Side-chain swaps in a nanobody designed against a CdiI immunity protein

The starting design was a nanobody of 119 residues, modelled against a CdiI immunity protein domain-containing protein from Actinomycetota. It lay across a patch of target helices and loops, touching it with all three complementarity-determining regions (CDRs) and with part of its framework.

Target sequence: MPYQPMTLAELAGHLSAAADDEYRWRMIAEFLEEYRHEPPDVRASLLVTEPDSTGDERWDVFLAALAEHLAARDHHAGPSWADGRRLARFWFPFNTPAARVDAIVHAPAAFRGRGVFVAPQELEVA

Starting nanobody sequence: QVQLQESGGGLVQAGGSLRLSCAASGSQFRISFTGWYRQAPGKEREFVAAIINKDDTEYRDSVKGRFTISRDNAKNTVYLQMNSLKPEDTAVYYCAAVVLVGGRLQLYWGQGTQVTVSS

This is the structural model for those sequences.
């Protein structure tokens, strides 16, 4: 049976169905792990289909930021469906005082530009 | 382009007060975050106080109850009222802002203002 890596649109389905953030971050990590092991043309294909809404604007904008971030790291233009998606209020996925002030300074441009303040280490997989 | 300019620093005796200002200037922008960081010689820059979104304030524990951050949106200016100053508050104080420019949020820093607290 041919292996098919998770698309970003399929990740959105997992985020929508998740009971808590621990599960959401586990699914994000699984997506990122699969993504980093794919050839560049496959990576680009994983981002092109617009996800359905997760039901949570914060996670919807997170996915747009992630698509732009990954495409930029792969030296490709991000998918057009992600353009202009931004939160009106800042969101700190890791909301301790230390994490908030760290994320203001260090969040990657694709995330900060959209109001999602996540530190870069949270987007790394082992 | 947005520019941030701090003012109001200076030399003050322990127990005294200072009010720092950070004025934002430039074309067409809206400020979504303002904050103060400080750096003493030989130390890393550390967080002092911030206004996140409209209503959320954060303070470093060592300044809670002594420092108050506030904002005047009409003037695009953020203030840090520093009371009961201690020698350990001596540092260069930097204003930081996250500003919506052309549909994207960007981080800007001021040049800093020196605060010196003598015992």
């Amino acid at each position: 049976m041919p292996y098919q890596p998770m698309t970003l649109a399929e990740l959105a389905g997992h985020l929508s169905a998740a009971a808590d953030d621990e599960y959401r971050w586990r699914m994000i990590a699984e997506f990122l792990e699969e993504y980093r092991h794919e050839p560049p043309d496959v990576r680009a294909s994983l981002l092109v289909t617009e996800p359905d809404s997760t039901g949570d604007e914060r996670w919807d904008v997170f996915l747009a930021a992630l698509a732009e971030h990954l495409a930029a790291r792969d030296h490709h233009a991000g998918p057009s469906w992600a353009d202009g998606r931004r939160l009106a209020r800042f969101w700190f996925p890791f909301n301790t005082p230390a994490a908030r002030v760290d994320a203001i300074v260090h969040a990657p441009a694709a995330f900060r530009g959209r109001g999602v303040f996540v530190a870069p280490q949270e987007l790394e997989v082992a | 382009q947005v520019q941030l300019q701090e003012s109001g620093g200076g030399l003050v005796q322990a127990g005294g007060s200072l009010r720092l200002s950070c004025a934002a200037s430039g074309s067409q922008f809206r400020i979504s975050f303002t904050g103060w960081y400080r750096q003493a010689p030989g130390k890393e820059r550390e967080f002092v106080a911030a206004i996140i979104n409209k209503d959320d304030t954060e303070y470093r524990d060592s300044v809670k109850g002594r420092f108050t951050i506030s904002r005047d949106n009409a003037k695009n200016t953020v203030y840090l009222q520093m009371n009961s100053l201690k020698p350990e508050d001596t540092a260069v104080y930097y204003c930081a802002a996250v500003v919506l420019v052309g549909g994207r949020l960007q981080l800007y820093w001021g040049q800093g203002t020196q605060v010196t607290v003598s015992s």

Residues are numbered sequentially along each chain, without an antibody numbering scheme. The target's F90, an aromatic loop residue, was surrounded by binder residues S32, F33, N53, V98 and L105. The binder's framework covered a helical stretch, with F47 against target V101, and Y37 and W109 against target V105. Salt bridges joined binder E58 to target R100 and binder R104 to target E68.

Each mutant was made from the best design so far, called the parent, and compared with it. All structures, and all gains, losses and neutral effects, were computed estimates rather than measurements.

The first swap, F33Y, changed a CDR1 phenylalanine that rested against target F90 and I104. When binding was evaluated, the swap was predicted to hurt it severely. No reliable pose emerged for the mutant. Tyrosine differs only by a hydroxyl, so this nonpolar site probably lacked either the room or a hydrogen-bond partner for that group.

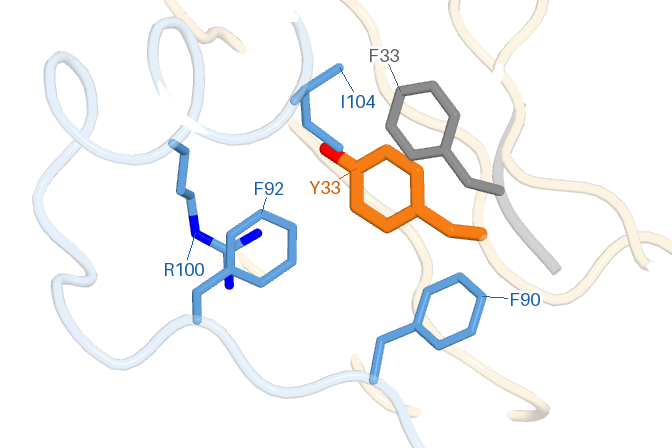
The F33Y swap is shown with the old side chain in gray, the new one in orange, and target F90, F92, R100 and I104 in blue. In every panel, a dashed line is a polar contact in that particular model; the text counts only contacts that most of the models share.

L105T altered a CDR3 leucine that touched target F90 and G113 and shared a backbone-to-backbone hydrogen bond with G113. This mutant was expected to bind far less avidly than the parent, and its position on the target was uncertain. Threonine branches at the beta carbon, right beside the main chain, where it may have hindered the close approach of the two backbones.

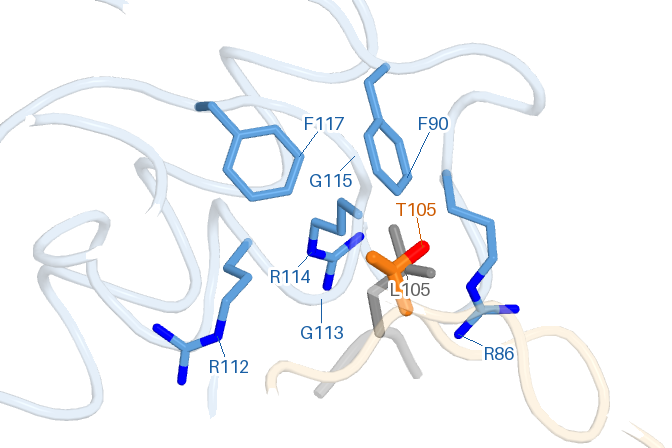
L105T is shown with target residues including F90, R112 and G113.

R104Y replaced the CDR3 arginine that paired with target E68 while lying near the similarly charged target R114. The predicted outcome was a large loss of affinity, with no dependable model of the complex. A neutral tyrosine would remove both the repulsion and the salt bridge, and the result suggested that the bridge mattered more.

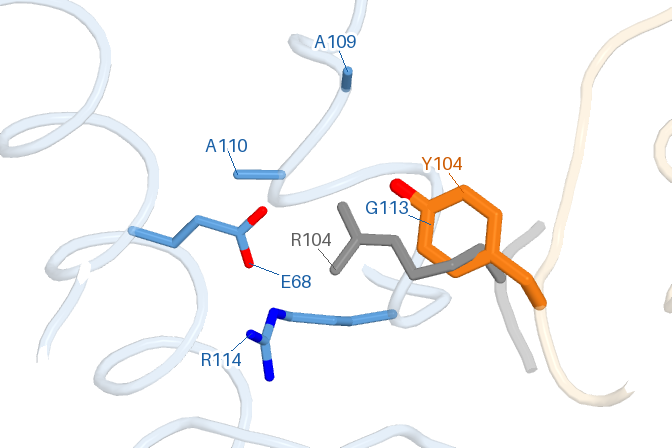
R104Y is shown with target E68, A109, A110, G113 and R114.

The next mutant combined I52D and N53T in CDR2. Binder I52 lay against target F92, while binder N53 touched target R89 and F90 and hydrogen-bonded to the F90 backbone. Versus the parent, the pair was predicted to bind much worse, and its contacts could not be assigned. Placing a carboxylate against an aromatic ring and disturbing a hydrogen bond were both plausible costs, but neither swap was tested alone.

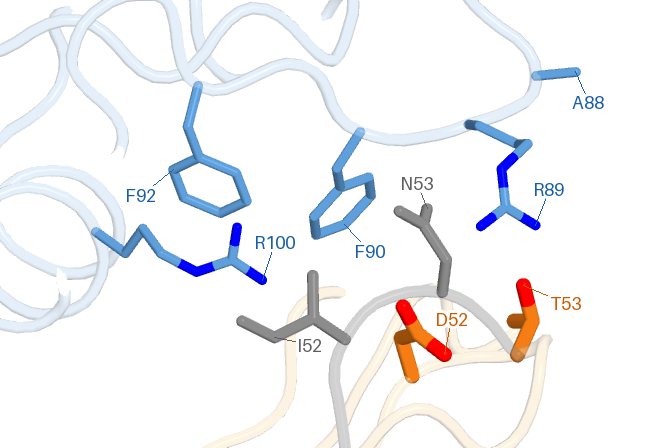
I52D and N53T are laid onto the parent's pose, near target R89, F90 and F92.

L107F put an aromatic ring in place of a CDR3 leucine that leaned on target R112. With this swap, the binder's predicted grip was far weaker, and no trustworthy pose was found. Aromatic rings can stack well on arginine, but only with suitable space and orientation, which this site may not have offered.

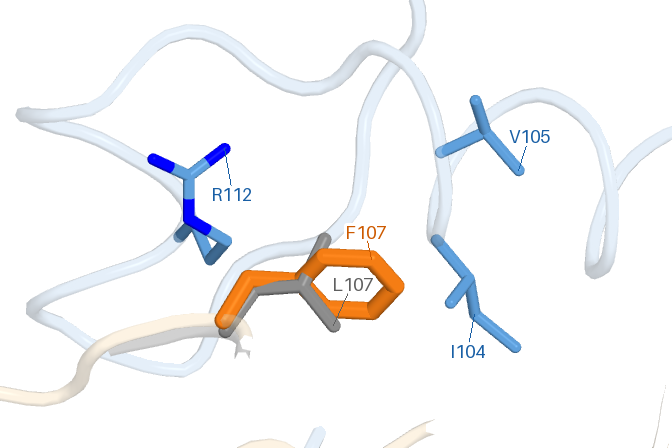
L107F is shown with target I104, V105 and R112.

S32M lengthened a small CDR1 residue that touched target F90. The complex was predicted to form about as readily as before, and the parent was kept. Methionine also touched F90 and found no other partner, so its additional nonpolar surface apparently brought little net benefit.

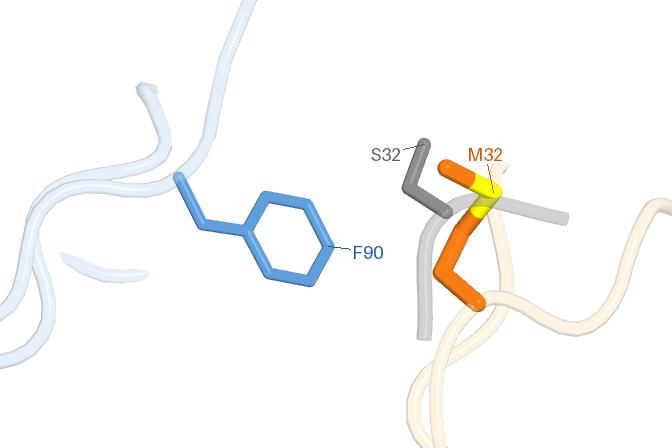
S32M is shown beside target F90.

S32L placed leucine at the same position, again replacing the serine next to target F90. In the computed evaluation, this swap hurt binding and left the pose in doubt. Since methionine had been tolerated, size alone was an unlikely cause. The forked end of leucine may have fitted less easily than a flexible, unbranched chain.

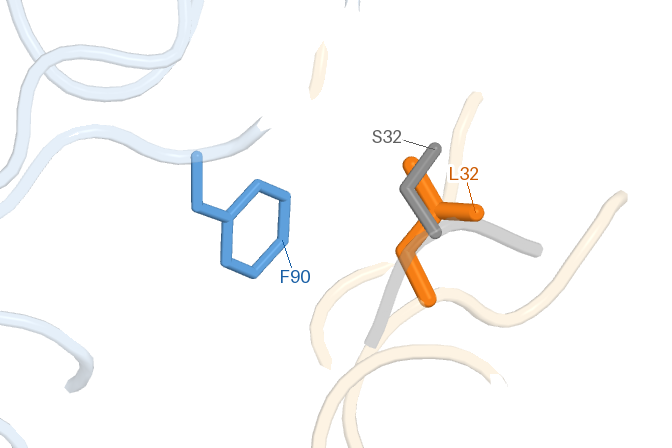
S32L is shown beside target F90.

S32R in CDR1 was then combined with V98I in CDR3, changing two residues that both contacted target F90. This mutant was expected to bind more avidly than the parent, and both swaps were carried forward. R32 kept the F90 contact and hydrogen-bonded to the backbone of target A88, although it came near the positive charge of target R86. I98 touched F90 and also reached target I104, R112 and F117. The slender arginine chain may have delivered a polar group to a useful place, while isoleucine's extra carbon may have filled a gap. The credit could not be divided between them.

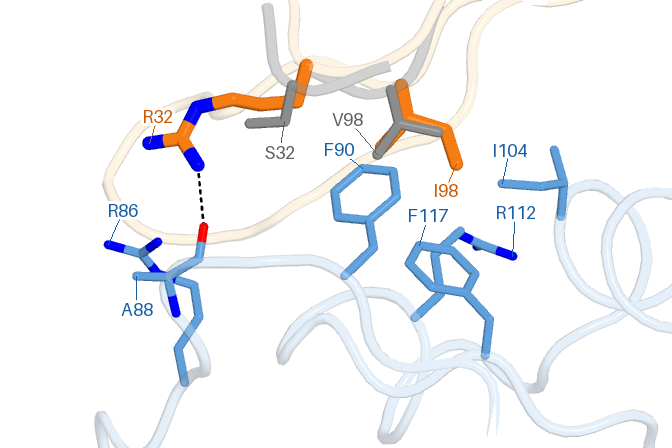
S32R and V98I are shown with target R86, A88, F90, I104, R112 and F117.

On this new parent, F33V was paired with L107D. Binder F33 lay against target F90 and I104, and binder L107 now touched target V105 as well as R112. The prediction was a large loss of affinity, without a well-defined complex. Aspartate might seem a natural partner for R112, but both swaps removed nonpolar surface, and burying a charge costs favorable interactions with water. Either change could have been responsible.

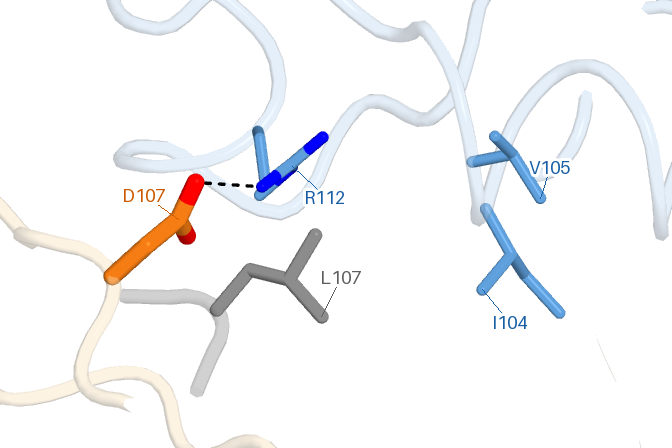
The L107D swap is shown with target I104, V105 and R112.

L100V shortened a CDR3 leucine that rested on target R86. Compared with the parent, the mutant was predicted to bind worse. Valine made no consistent contact with the target, probably because it lacked the reach. Elsewhere, binder L105 gained contact with target R112, and binder R104 came against R86, bringing two positive charges together.

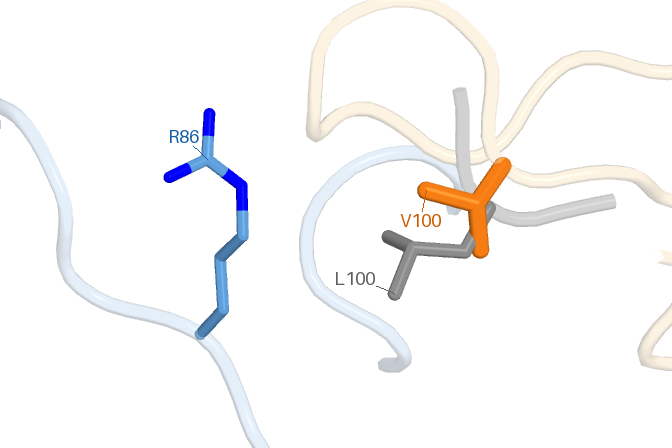
L100V is shown beside target R86.

F33Y was then tried in the parent carrying R32 and I98, where the phenylalanine still touched target F90 and I104. The modelled grip was again far worse, although this time there was a pose to inspect. Y33 kept I104 but lost F90. Binder I52 and L100 parted from target F92 and R86, respectively, and binder Y37 lost a hydrogen bond to the backbone of target V101, while binder L105 gained contact with target F117. These scattered changes suggested that accommodating the hydroxyl shifted how the whole nanobody sat.

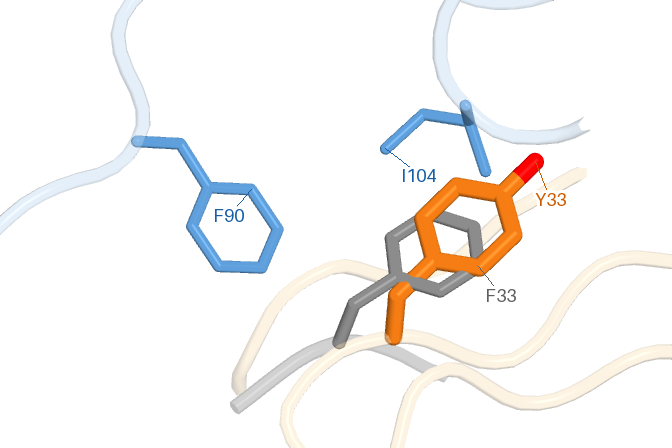
F33Y is shown with target F90 and I104.

L105V returned to the leucine that lay against target F90 and G113 and was linked to G113 through its backbone. The complex was predicted to form far less readily, and the mutant could not be placed with confidence. Valine is nonpolar like leucine but beta-branched like threonine, so the two results at this position pointed to shape more than polarity.

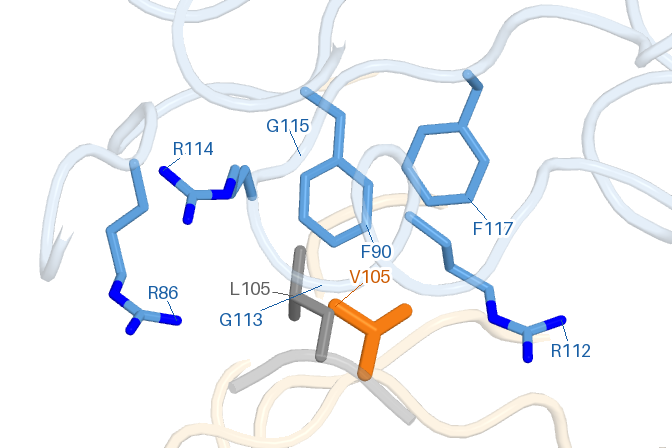
L105V is shown with target residues including F90, G113 and F117.

L105N exchanged the same leucine, with its contacts to target F90 and G113, for a polar amide. This swap was computed to help binding, and it joined S32R and V98I in the parent. N105 preserved the leucine's contacts, touched target R112, and added side-chain hydrogen bonds to the backbones of R112 and G113. Binder F33 meanwhile lost contact with target F90. Asparagine, like leucine, branches one carbon farther out than valine or threonine. It probably kept a suitable shape while satisfying backbone groups that leucine could only cover.

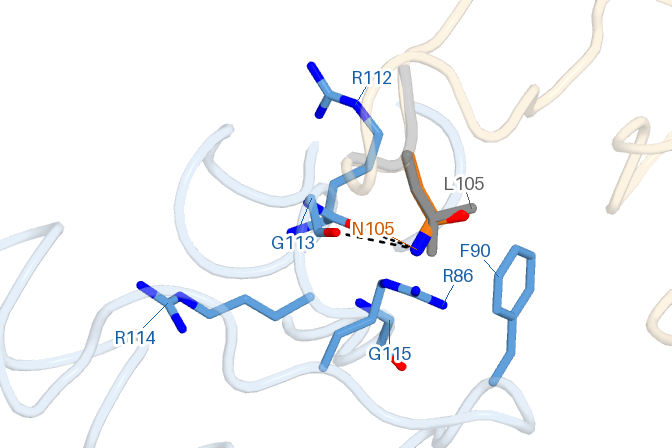
L105N is shown with target residues including F90, R112 and G113.

R104V and L107V were introduced together in CDR3. The arginine bridged to target E68 near target R114, and the leucine covered target V105 and R112. The double mutant was expected to bind much less avidly than the parent and gave no credible pose. Loss of the salt bridge would agree with the R104Y result, though the shorter side chain at binder position 107 could also have contributed.

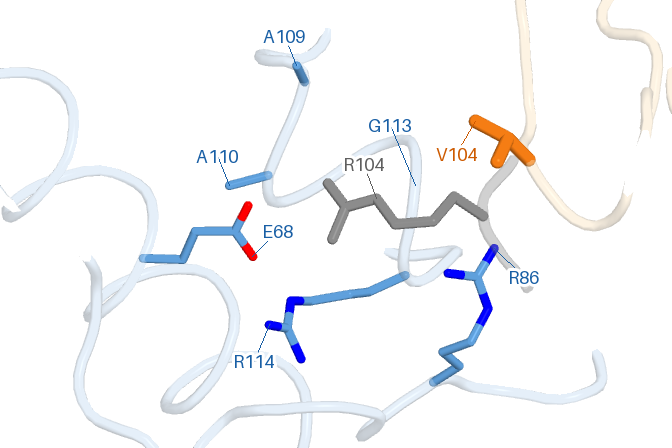
The R104V swap is shown with target residues including E68, A109 and R114.

N53E changed the CDR2 asparagine, which in this parent touched target R89 and hydrogen-bonded to the backbone of target F90. The predicted outcome was a large gain of affinity, and the swap was kept. E53 also hydrogen-bonded to that backbone but lay against F90 instead of R89, and binder E58 gained contact with target V101. A longer, negatively charged side chain may have accepted the hydrogen bond more favorably and suited this arginine-rich surface. No salt bridge appeared for E53, however, and the contacts did not fully explain the size of the gain.

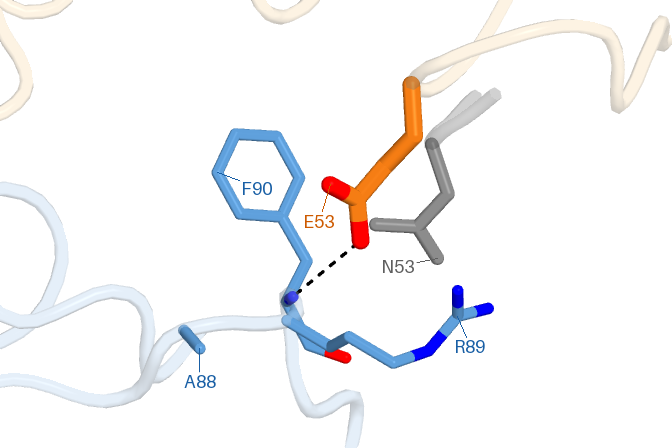
N53E is shown with target A88, R89 and F90.

The best design overall carried S32R, N53E, V98I and L105N. It was predicted to bind far better than the starting design, and its interface was modelled with confidence.

Final nanobody sequence: QVQLQESGGGLVQAGGSLRLSCAASGSQFRIRFTGWYRQAPGKEREFVAAIIEKDDTEYRDSVKGRFTISRDNAKNTVYLQMNSLKPEDTAVYYCAAIVLVGGRNQLYWGQGTQVTVSS

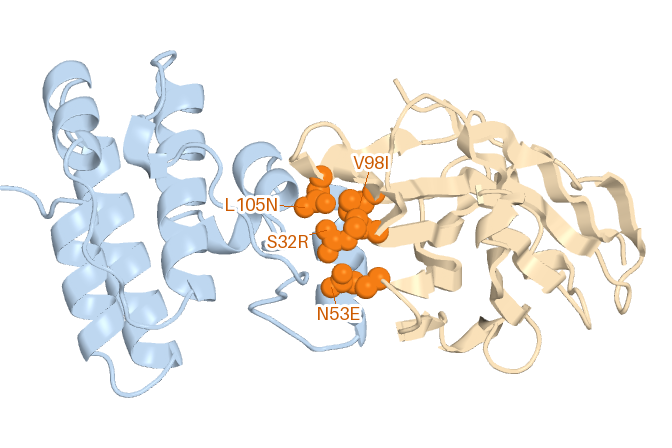
The final complex is shown with the target in pale blue, the binder in pale orange, and the side chains from S32R, N53E, V98I and L105N as orange spheres.

For this target, the predictions favored a binder that combined closely fitted nonpolar contacts with hydrogen bonds to the target's backbone. Binder F33 and I98 covered target I104, binder I52 met target F92, and leucines at binder positions 100 and 107 reached target R86 and R112, respectively. Framework aromatics covered target V101 and V105, although these were never varied. The clearest polar preferences were glutamate at binder position 53, for the backbone of target F90, and asparagine at 105, for the backbones of target R112 and G113. Binder R104 and the untested E58 supplied salt bridges, while R32 and I98 were supported only as a pair.

Within the binder, the predictions argued against a ring hydroxyl at 33, leucine at 32, shortening to valine at 100, loss of the arginine at 104, beta-branching at 105 and phenylalanine at 107. Aspartate at 52 or 107 was also suspect, though it was seen only in double mutants. Polar swaps fared best where they could keep the existing fit and offer the target's backbone a hydrogen-bond partner.